Reading a nanobody interface on an Enterobacter SMI1/KNR4 protein

The target is an SMI1/KNR4 family protein from Enterobacter, possibly a single domain of it. Its site brings together helices, strands and loops, and mixes hydrophobic with charged side chains.

Target sequence: MDRVELQNELYKLNIPRDSYSIDGVEDEALCLILDGGLWRVFYSEHGKRTEVEFFATESDACQSFLARITKWF

Starting nanobody: EVQLVESGGGLVQPGGSLRLSCAASGFSLGGKNVIGWVRRAPGKGEELVARIIPYYGRTSYADSVKGRFTISADISKNTAYLQMNSLRVEDTAVYYCARDTMFARSLYSAITYWGQGTLVTVSS

Modelled complex:
């Protein structure tokens, strides 16, 4: 799974668009970025990154992102 | 400081109803928060029975309470509620209100605030 496929799944599942950010950091959102050679999935709250996960591959990061966000929606 | 204060517990007969309240302070329920009700029965572990994300109006329930319990929030009063209908002896527990970080990896890994609990006893 890549980020394009992830975005398409989020649209199909009707996940609120202001609840996440792919390739960016938005406050009060679940975020997915590539930084320093590592894929990172985290929740941003008031400029703080919480529950940070690191992945070597895009696929693992996207799968974790989808699992985390669909658990709440 | 974040505080959660539960109320509304008591003794009720099977088939009866109770409404629990969770008054929040130190944060706004109108933000992107996850508010839940967790119960602990004597000799048993914790069970997340209901949760709400007031900002999105999204709710979810444990299978054991679906169709009987309803979680809601009144943002103007900064208070969440659990309406419990068709109560059973198995619902007897101390009910805690809890605030959770959105998108936590597990239900309990990000619960950072708990109330003192309110006792619900369902007995004939």
């Amino acid at each position: 799974m890549d980020r394009v496929e992830l975005q398409n799944e989020l649209y199909k599942l009707n996940i609120p668009r202001d609840s996440y950010s792919i390739d960016g950091v938005e406050d009060e959102a679940l975020c997915l970025i590539l930084d320093g050679g590592l894929w990172r999935v985290f929740y941003s709250e008031h400029g703080k990154r919480t529950e940070v996960e690191f992945f070597a591959t895009e696929s693992d990061a996207c799968q974790s992102f989808l699992a985390r966000i669909t658990k709440w929606f | 400081e974040v505080q959660l204060v539960e109320s509304g517990g008591g003794l009720v007969q099977p088939g009866g109803s109770l409404r629990l309240s969770c008054a929040a302070s130190g944060f706004s329920l109108g933000g992107k928060n996850v508010i839940g009700w967790v119960r602990r029965a004597p000799g048993k572990g914790e069970e997340l029975v209901a949760r709400i994300i007031p900002y999105y109006g999204r709710t979810s329930y444990a299978d054991s309470v679906k169709g009987r319990f309803t979680i809601s929030a009144d943002i103007s009063k900064n208070t969440a509620y659990l309406q419990m209908n068709s109560l059973r002896v198995e619902d007897t527990a101390v009910y805690y209100c809890a605030r959770d970080t959105m998108f936590a990896r597990s239900l309990y890994s990000a619960i950072t605030y708990w109330g003192q609990g309110t006792l619900v006893t369902v007995s004939s």

All structures and effects described here are computed predictions, and real binding may differ. Residues are numbered sequentially along each chain, without an antibody numbering scheme.

The site includes the target's hydrophobic and aromatic P16, L30, Y43, I69, W72 and F73, its acidic D18, E28, E45, E51 and E53, and its basic R68. Each mutant is made from, and compared with, the best design so far, called the reference. Swaps are always in the nanobody.

We begin with Y56R+F103P. In CDR2, Y56 rests on target P16 and F73 and hydrogen-bonds to D18. In CDR3, F103 nestles among target S19, L30, Y43, I69, W72 and F73, with its backbone bonded to R68. According to the structural model, the pair decreases binding. The mutant cannot be placed reliably, so its contacts are unknown. Losing both aromatic rings is a plausible cause, though neither swap can be singled out.

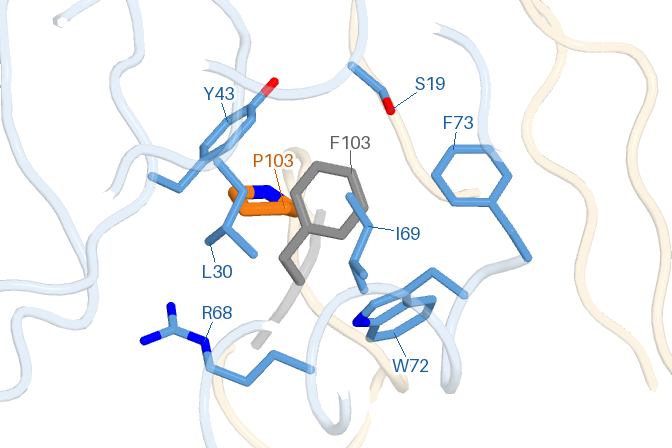
F103P, overlaid on the earlier design's pose, with the old side chain gray, the new one orange, and target S19, L30, Y43, R68, I69, W72 and F73 blue. Dashes in these pictures mark polar contacts in a single prediction; some don't hold up in repeat predictions, and the text doesn't count them.

V34W+L107I changes a CDR1 valine that lies against target W72 and a CDR3 leucine that grazes K71 and W72. The model reports essentially unaltered binding, so the reference stays. W34 finds no stable partner, I107 brushes target K71, and nanobody R58 picks up target P16. A larger side chain evidently need not make more contact.

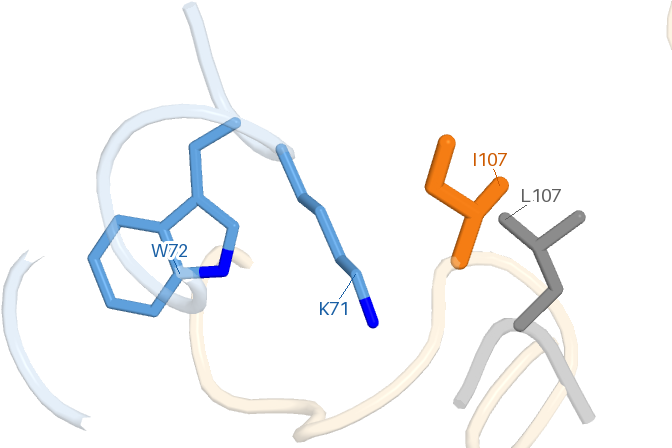
L107I beside target K71 and W72.

F103W+L107E enlarges the ring in the target's hydrophobic pocket and puts a charge on the peripheral leucine's position. Per the model, recognition probably remains intact, and the reference is unchanged. The mutant's placement is uncertain, however, so this does not show that tryptophan fits the pocket.

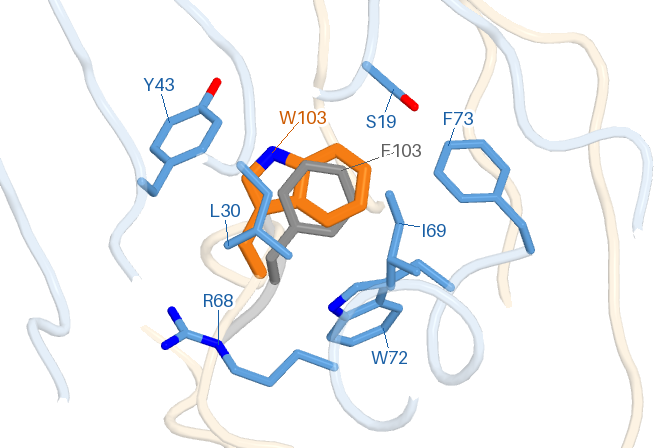
F103W with target S19, L30, Y43, R68, I69, W72 and F73.

T101R replaces a CDR3 threonine that leans on target Y43. According to the model, binding is about the same, and the swap is not kept. The arginine forms a salt bridge with target E45 in place of the Y43 contact. The cost of taking charged groups out of water may offset their attraction.

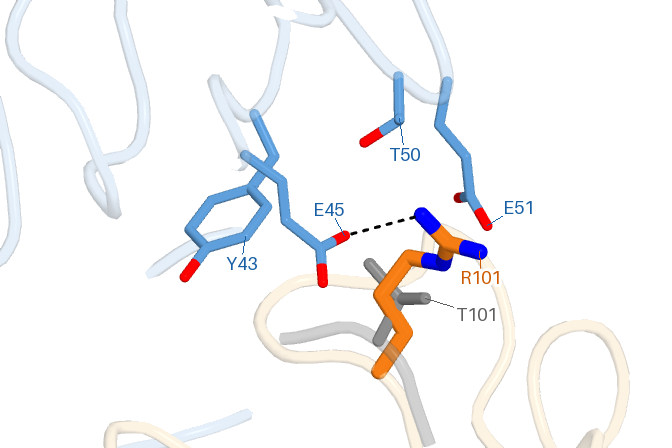
T101R near target Y43, E45, T50 and E51.

F103Y+S109G adds a hydroxyl to the pocket ring and removes a CDR3 serine that skims target E51. Predicted binding is unaltered, and neither swap carries forward. Y103 keeps the hydrophobic contacts, reaches target A29 and hydrogen-bonds to S19, but lacks the backbone bond to R68. The pocket appears to accommodate tyrosine without clear benefit.

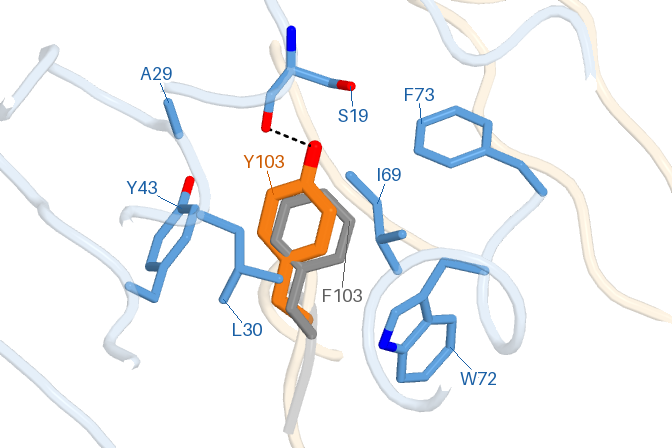
F103Y among target S19, A29, L30, Y43, I69, W72 and F73.

Y56N+L107D replaces the tyrosine on target P16, D18 and F73, along with the leucine near K71 and W72. Per the model, this probably impairs recognition. No dependable pose emerges. Both mutants lacking a ring at 56 have now fared worse, which suggests that it matters, although each carries another swap.

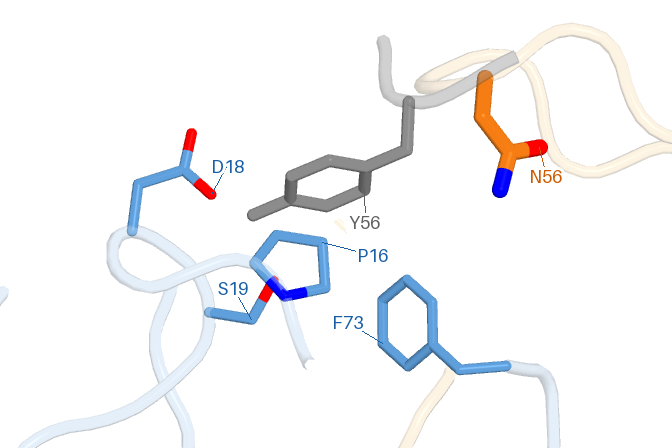
Y56N with target P16, D18, S19 and F73.

Next is K32H+R105K. In CDR1, K32 hydrogen-bonds to the backbone of target D18 and E28, while R105 in CDR3 lies along target E53 and R68. The model predicts decreased binding, again without a trustworthy pose. Histidine may be too short to make the lysine's bonds, but the swap at 105 could equally be responsible.

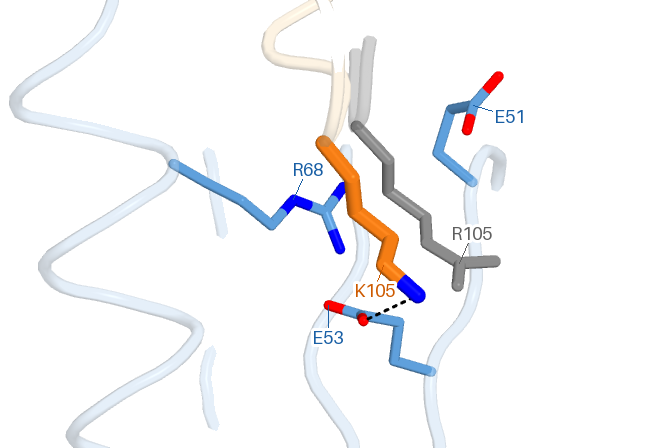
R105K near target E51, E53 and R68.

M102P+L107P puts prolines into CDR3, where M102 touches target Y43 and F73 and L107 sits at the rim. The model reports improved binding, and this mutant becomes the reference. P102 retains Y43, and P107 has no lasting contact. Nanobody R58 gains a bond to the backbone of target W72 and nanobody S60 meets that residue, while nanobody R51 loses its bond to target K71. Proline restricts the backbone, so the pair may hold the loop in a suitable shape.

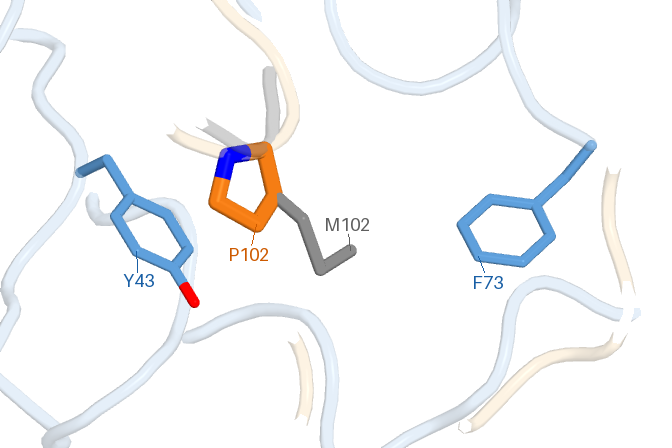
M102P beside target Y43 and F73.

R105T shortens the arginine that lies on target E53 and R68 and whose backbone now bonds to E51 and K71. Per the model, the swap probably impairs recognition. Threonine keeps the packing partners and the backbone bond to E51, and adds a side-chain bond there, but the K71 bond disappears. Arginine's reach and positive charge may better suit this acidic edge.

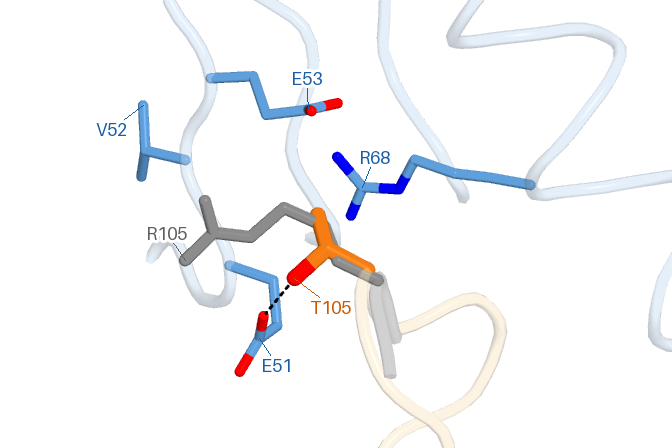
R105T with target E51, V52, E53 and R68.

T59M alters a CDR2 residue in only glancing contact with target W72. According to the model, binding is unaffected, and the reference stands. Methionine stays just as marginal, which probably explains the indifference.

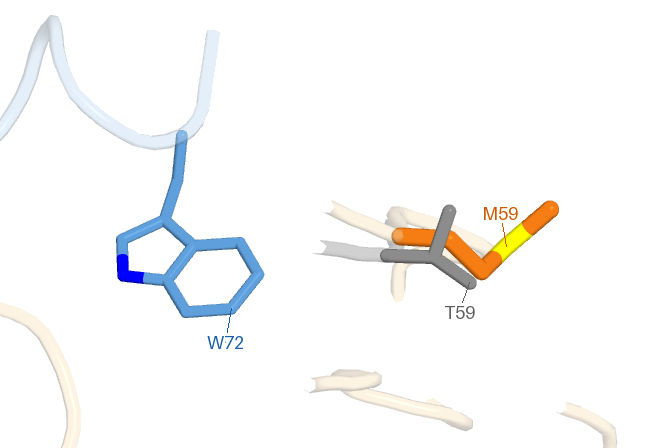
T59M near target W72.

R58V replaces a CDR2 arginine that lies over target W72 and F73 and bonds to the W72 backbone. Predicted binding improves, making this the reference. Valine gives up the hydrogen bond but keeps both aromatic partners, and nanobody F103 gains packing against target R68. A compact hydrophobic group may cover these rings more cheaply than a flexible, charged one.

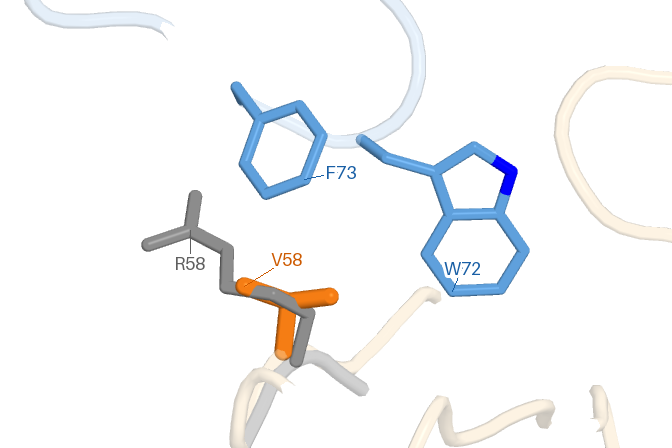
R58V beside target W72 and F73.

T59Y+T101R revisits the threonine at the fringe of target W72 and the one on Y43. Per the model, the pair probably enhances recognition, and both swaps are kept. Y59 still only grazes W72, whereas R101 stretches along target Y43, E45 and T50 and forms a salt bridge with E45. Nanobody R105 gains a bond to the target's V52 backbone, while K32 loses a salt bridge to target D18 and A104 leaves target E51. It is tempting to credit R101, but it was neutral alone, so Y59 or the intervening swaps may contribute.

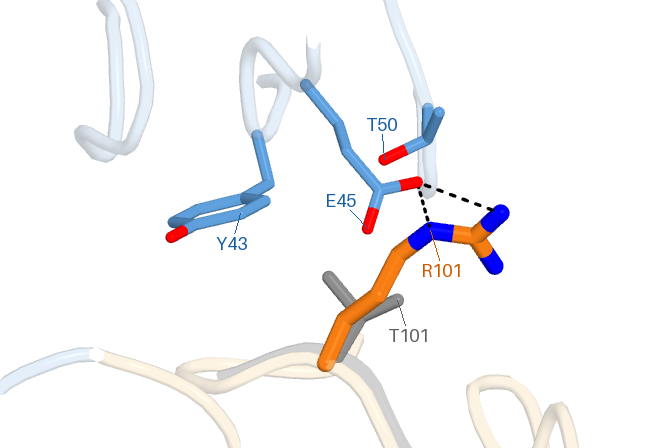
T101R with target Y43, E45 and T50.

V34S makes the CDR1 valine on target W72 smaller and polar. According to the model, binding decreases. Serine still meets W72, but other contacts shift: despite some gains, nanobody V58 leaves W72 and R101 loses its packing on target Y43 and E45. Since tryptophan was tolerated here without steady contact, a hydrophobic residue may mainly support the neighbouring loops.

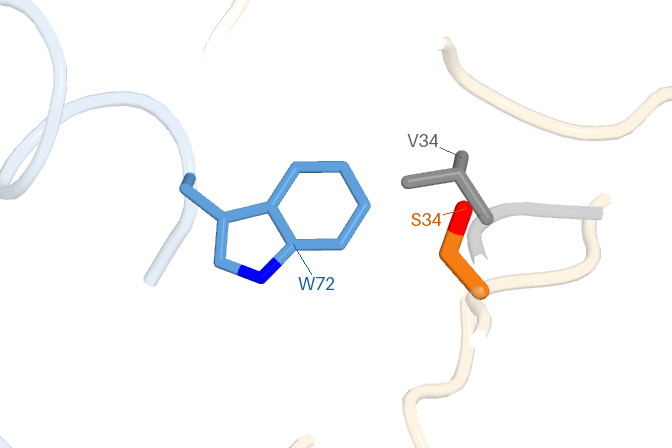
V34S beside target W72.

Y56W+V58S changes the tyrosine now resting on target P16, S19 and F73, and the valine covering W72 and F73. The model reports impaired binding. W56 keeps its partners and adds a bond to target D18. S58 bonds to the W72 backbone but loses F73, and nanobody R105 loses a salt bridge to target E51. Reduced hydrophobic cover at 58 would fit the R58V result, though the bulkier ring may also cost something.

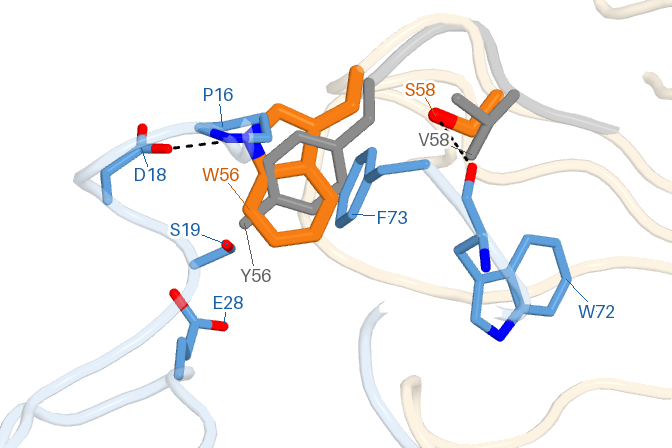
Y56W+V58S with target P16, D18, S19, E28, W72 and F73.

D100G removes a CDR3 aspartate that touched target W72 in the starting design but now has no stable partner. Per the model, this probably enhances recognition, and it becomes the reference. Glycine makes no steady contact either, and nanobody R105 loses its salt bridge to target E51, so the contacts do not explain the gain. Removing a negative charge near an acidic target, or easing the loop's turn, might help.

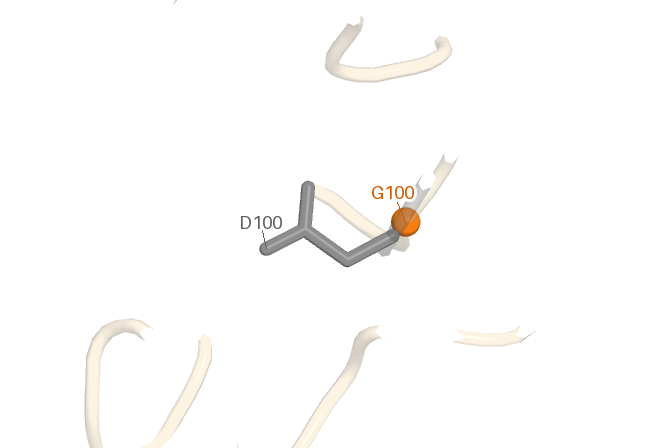
D100G, with no target residue near enough to draw.

P102M restores the original methionine where proline touches target Y43. According to the model, binding decreases. Methionine still reaches Y43, but nanobody R101 loses packing on target Y43 and E45, V58 leaves target W72, and R105 approaches the like-charged target R68. This reversal isolates P102 as useful in the present design, probably through loop shape.

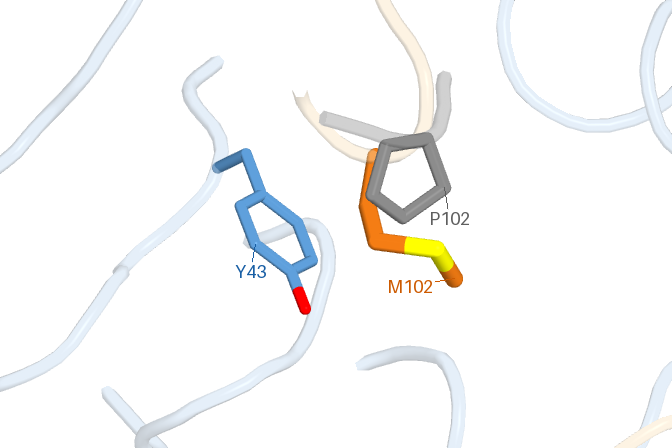
P102M beside target Y43.

R51S trims a CDR2 arginine lying against target W72. Predicted binding is essentially unaltered, and the reference keeps arginine. Serine scarcely reaches W72, but nanobody S60 moves into contact with it, perhaps compensating.

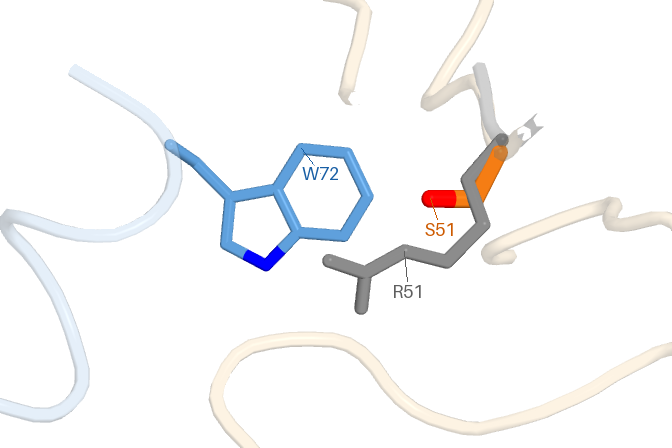
R51S near target W72.

Y55R+F103M replaces a CDR2 tyrosine that touches and hydrogen-bonds to target D18, together with the pocket phenylalanine. Per the model, recognition is probably impaired. R55 forms a salt bridge with D18, and M103 keeps the same partners as the ring. Some contacts appear elsewhere, while nanobody V58 and A110 lose target W72 and E51, respectively. Flexible chains may fit less snugly than rings, but the two effects cannot be separated.

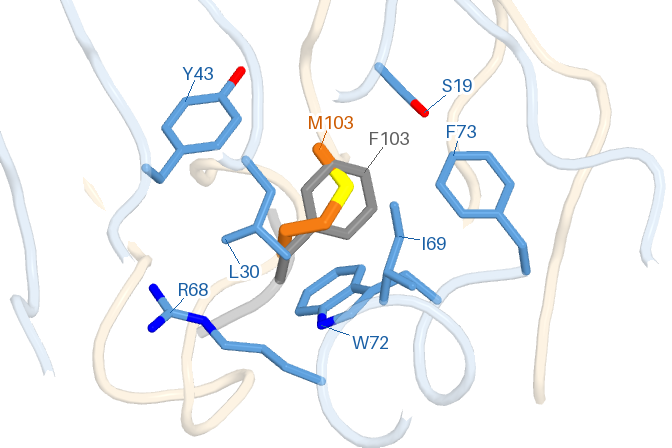
F103M among target S19, L30, Y43, R68, I69, W72 and F73.

I53N+Y55F makes the CDR2 isoleucine on target W72 polar and removes the tyrosine hydroxyl that bonds to D18. According to the model, binding decreases sharply. Both new residues make only faint contact, and nanobody A110 loses target E51. The likely cause is the loss of hydrophobic packing and a hydrogen bond together, in unknown proportions.

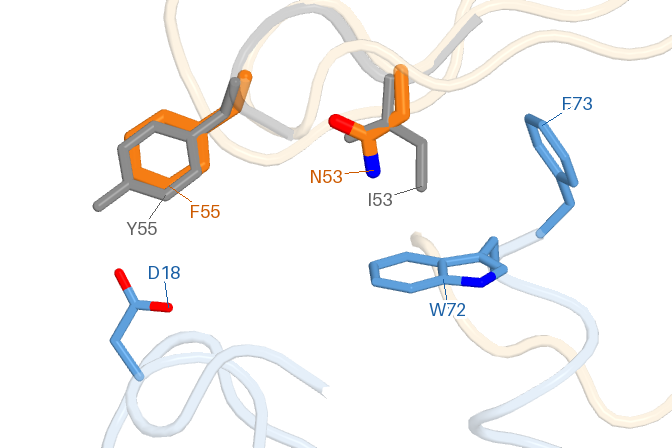
I53N+Y55F with target D18, W72 and F73.

The best design overall is the reference established by D100G, carrying R58V+T59Y+D100G+T101R+M102P+L107P. Its predicted binding is far better than that of the start, and its interface is modelled with confidence.

Final nanobody: EVQLVESGGGLVQPGGSLRLSCAASGFSLGGKNVIGWVRRAPGKGEELVARIIPYYGVYSYADSVKGRFTISADISKNTAYLQMNSLRVEDTAVYYCARGRPFARSPYSAITYWGQGTLVTVSS

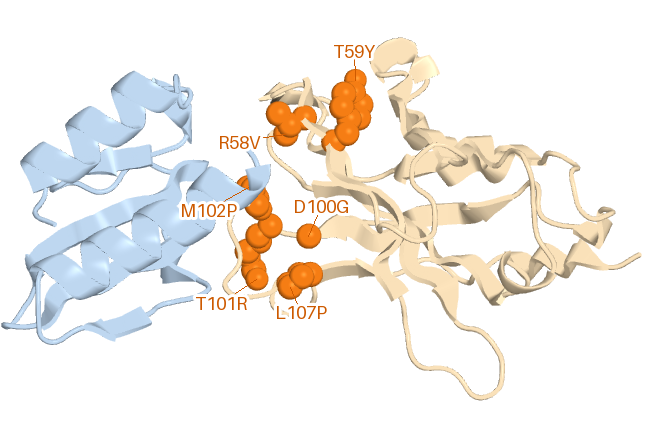
The final complex, with the target pale blue, the nanobody pale orange and the side chains that differ from the start as orange spheres.

The predictions favor a binder that covers the target's hydrophobic patch around Y43, W72 and F73. Nanobody position 103 fills the pocket, where phenylalanine serves and other aromatic rings appear tolerated. Hydrophobic V34, I53 and V58 surround target W72, and Y56 covers target P16 and F73. At the acidic margins, the favored nanobody has Y55 bonded to target D18, K32 reaching the backbone of target D18 and E28, R101 paired with target E45, and R105 along target E51 and E53. Within CDR3, the model prefers glycine at 100 and proline at 102, while positions 51, 59 and 107 of the nanobody seem less demanding.

The predictions argue against serine at 34 and threonine at 105. With less certainty, because the evidence comes from paired swaps, they also disfavor small polar residues at 53 and 58, replacing K32 or Y55, and removing the rings at 56 and 103. An added hydrogen bond or salt bridge is not enough by itself: the favored designs keep the hydrophobic patch closely covered as well.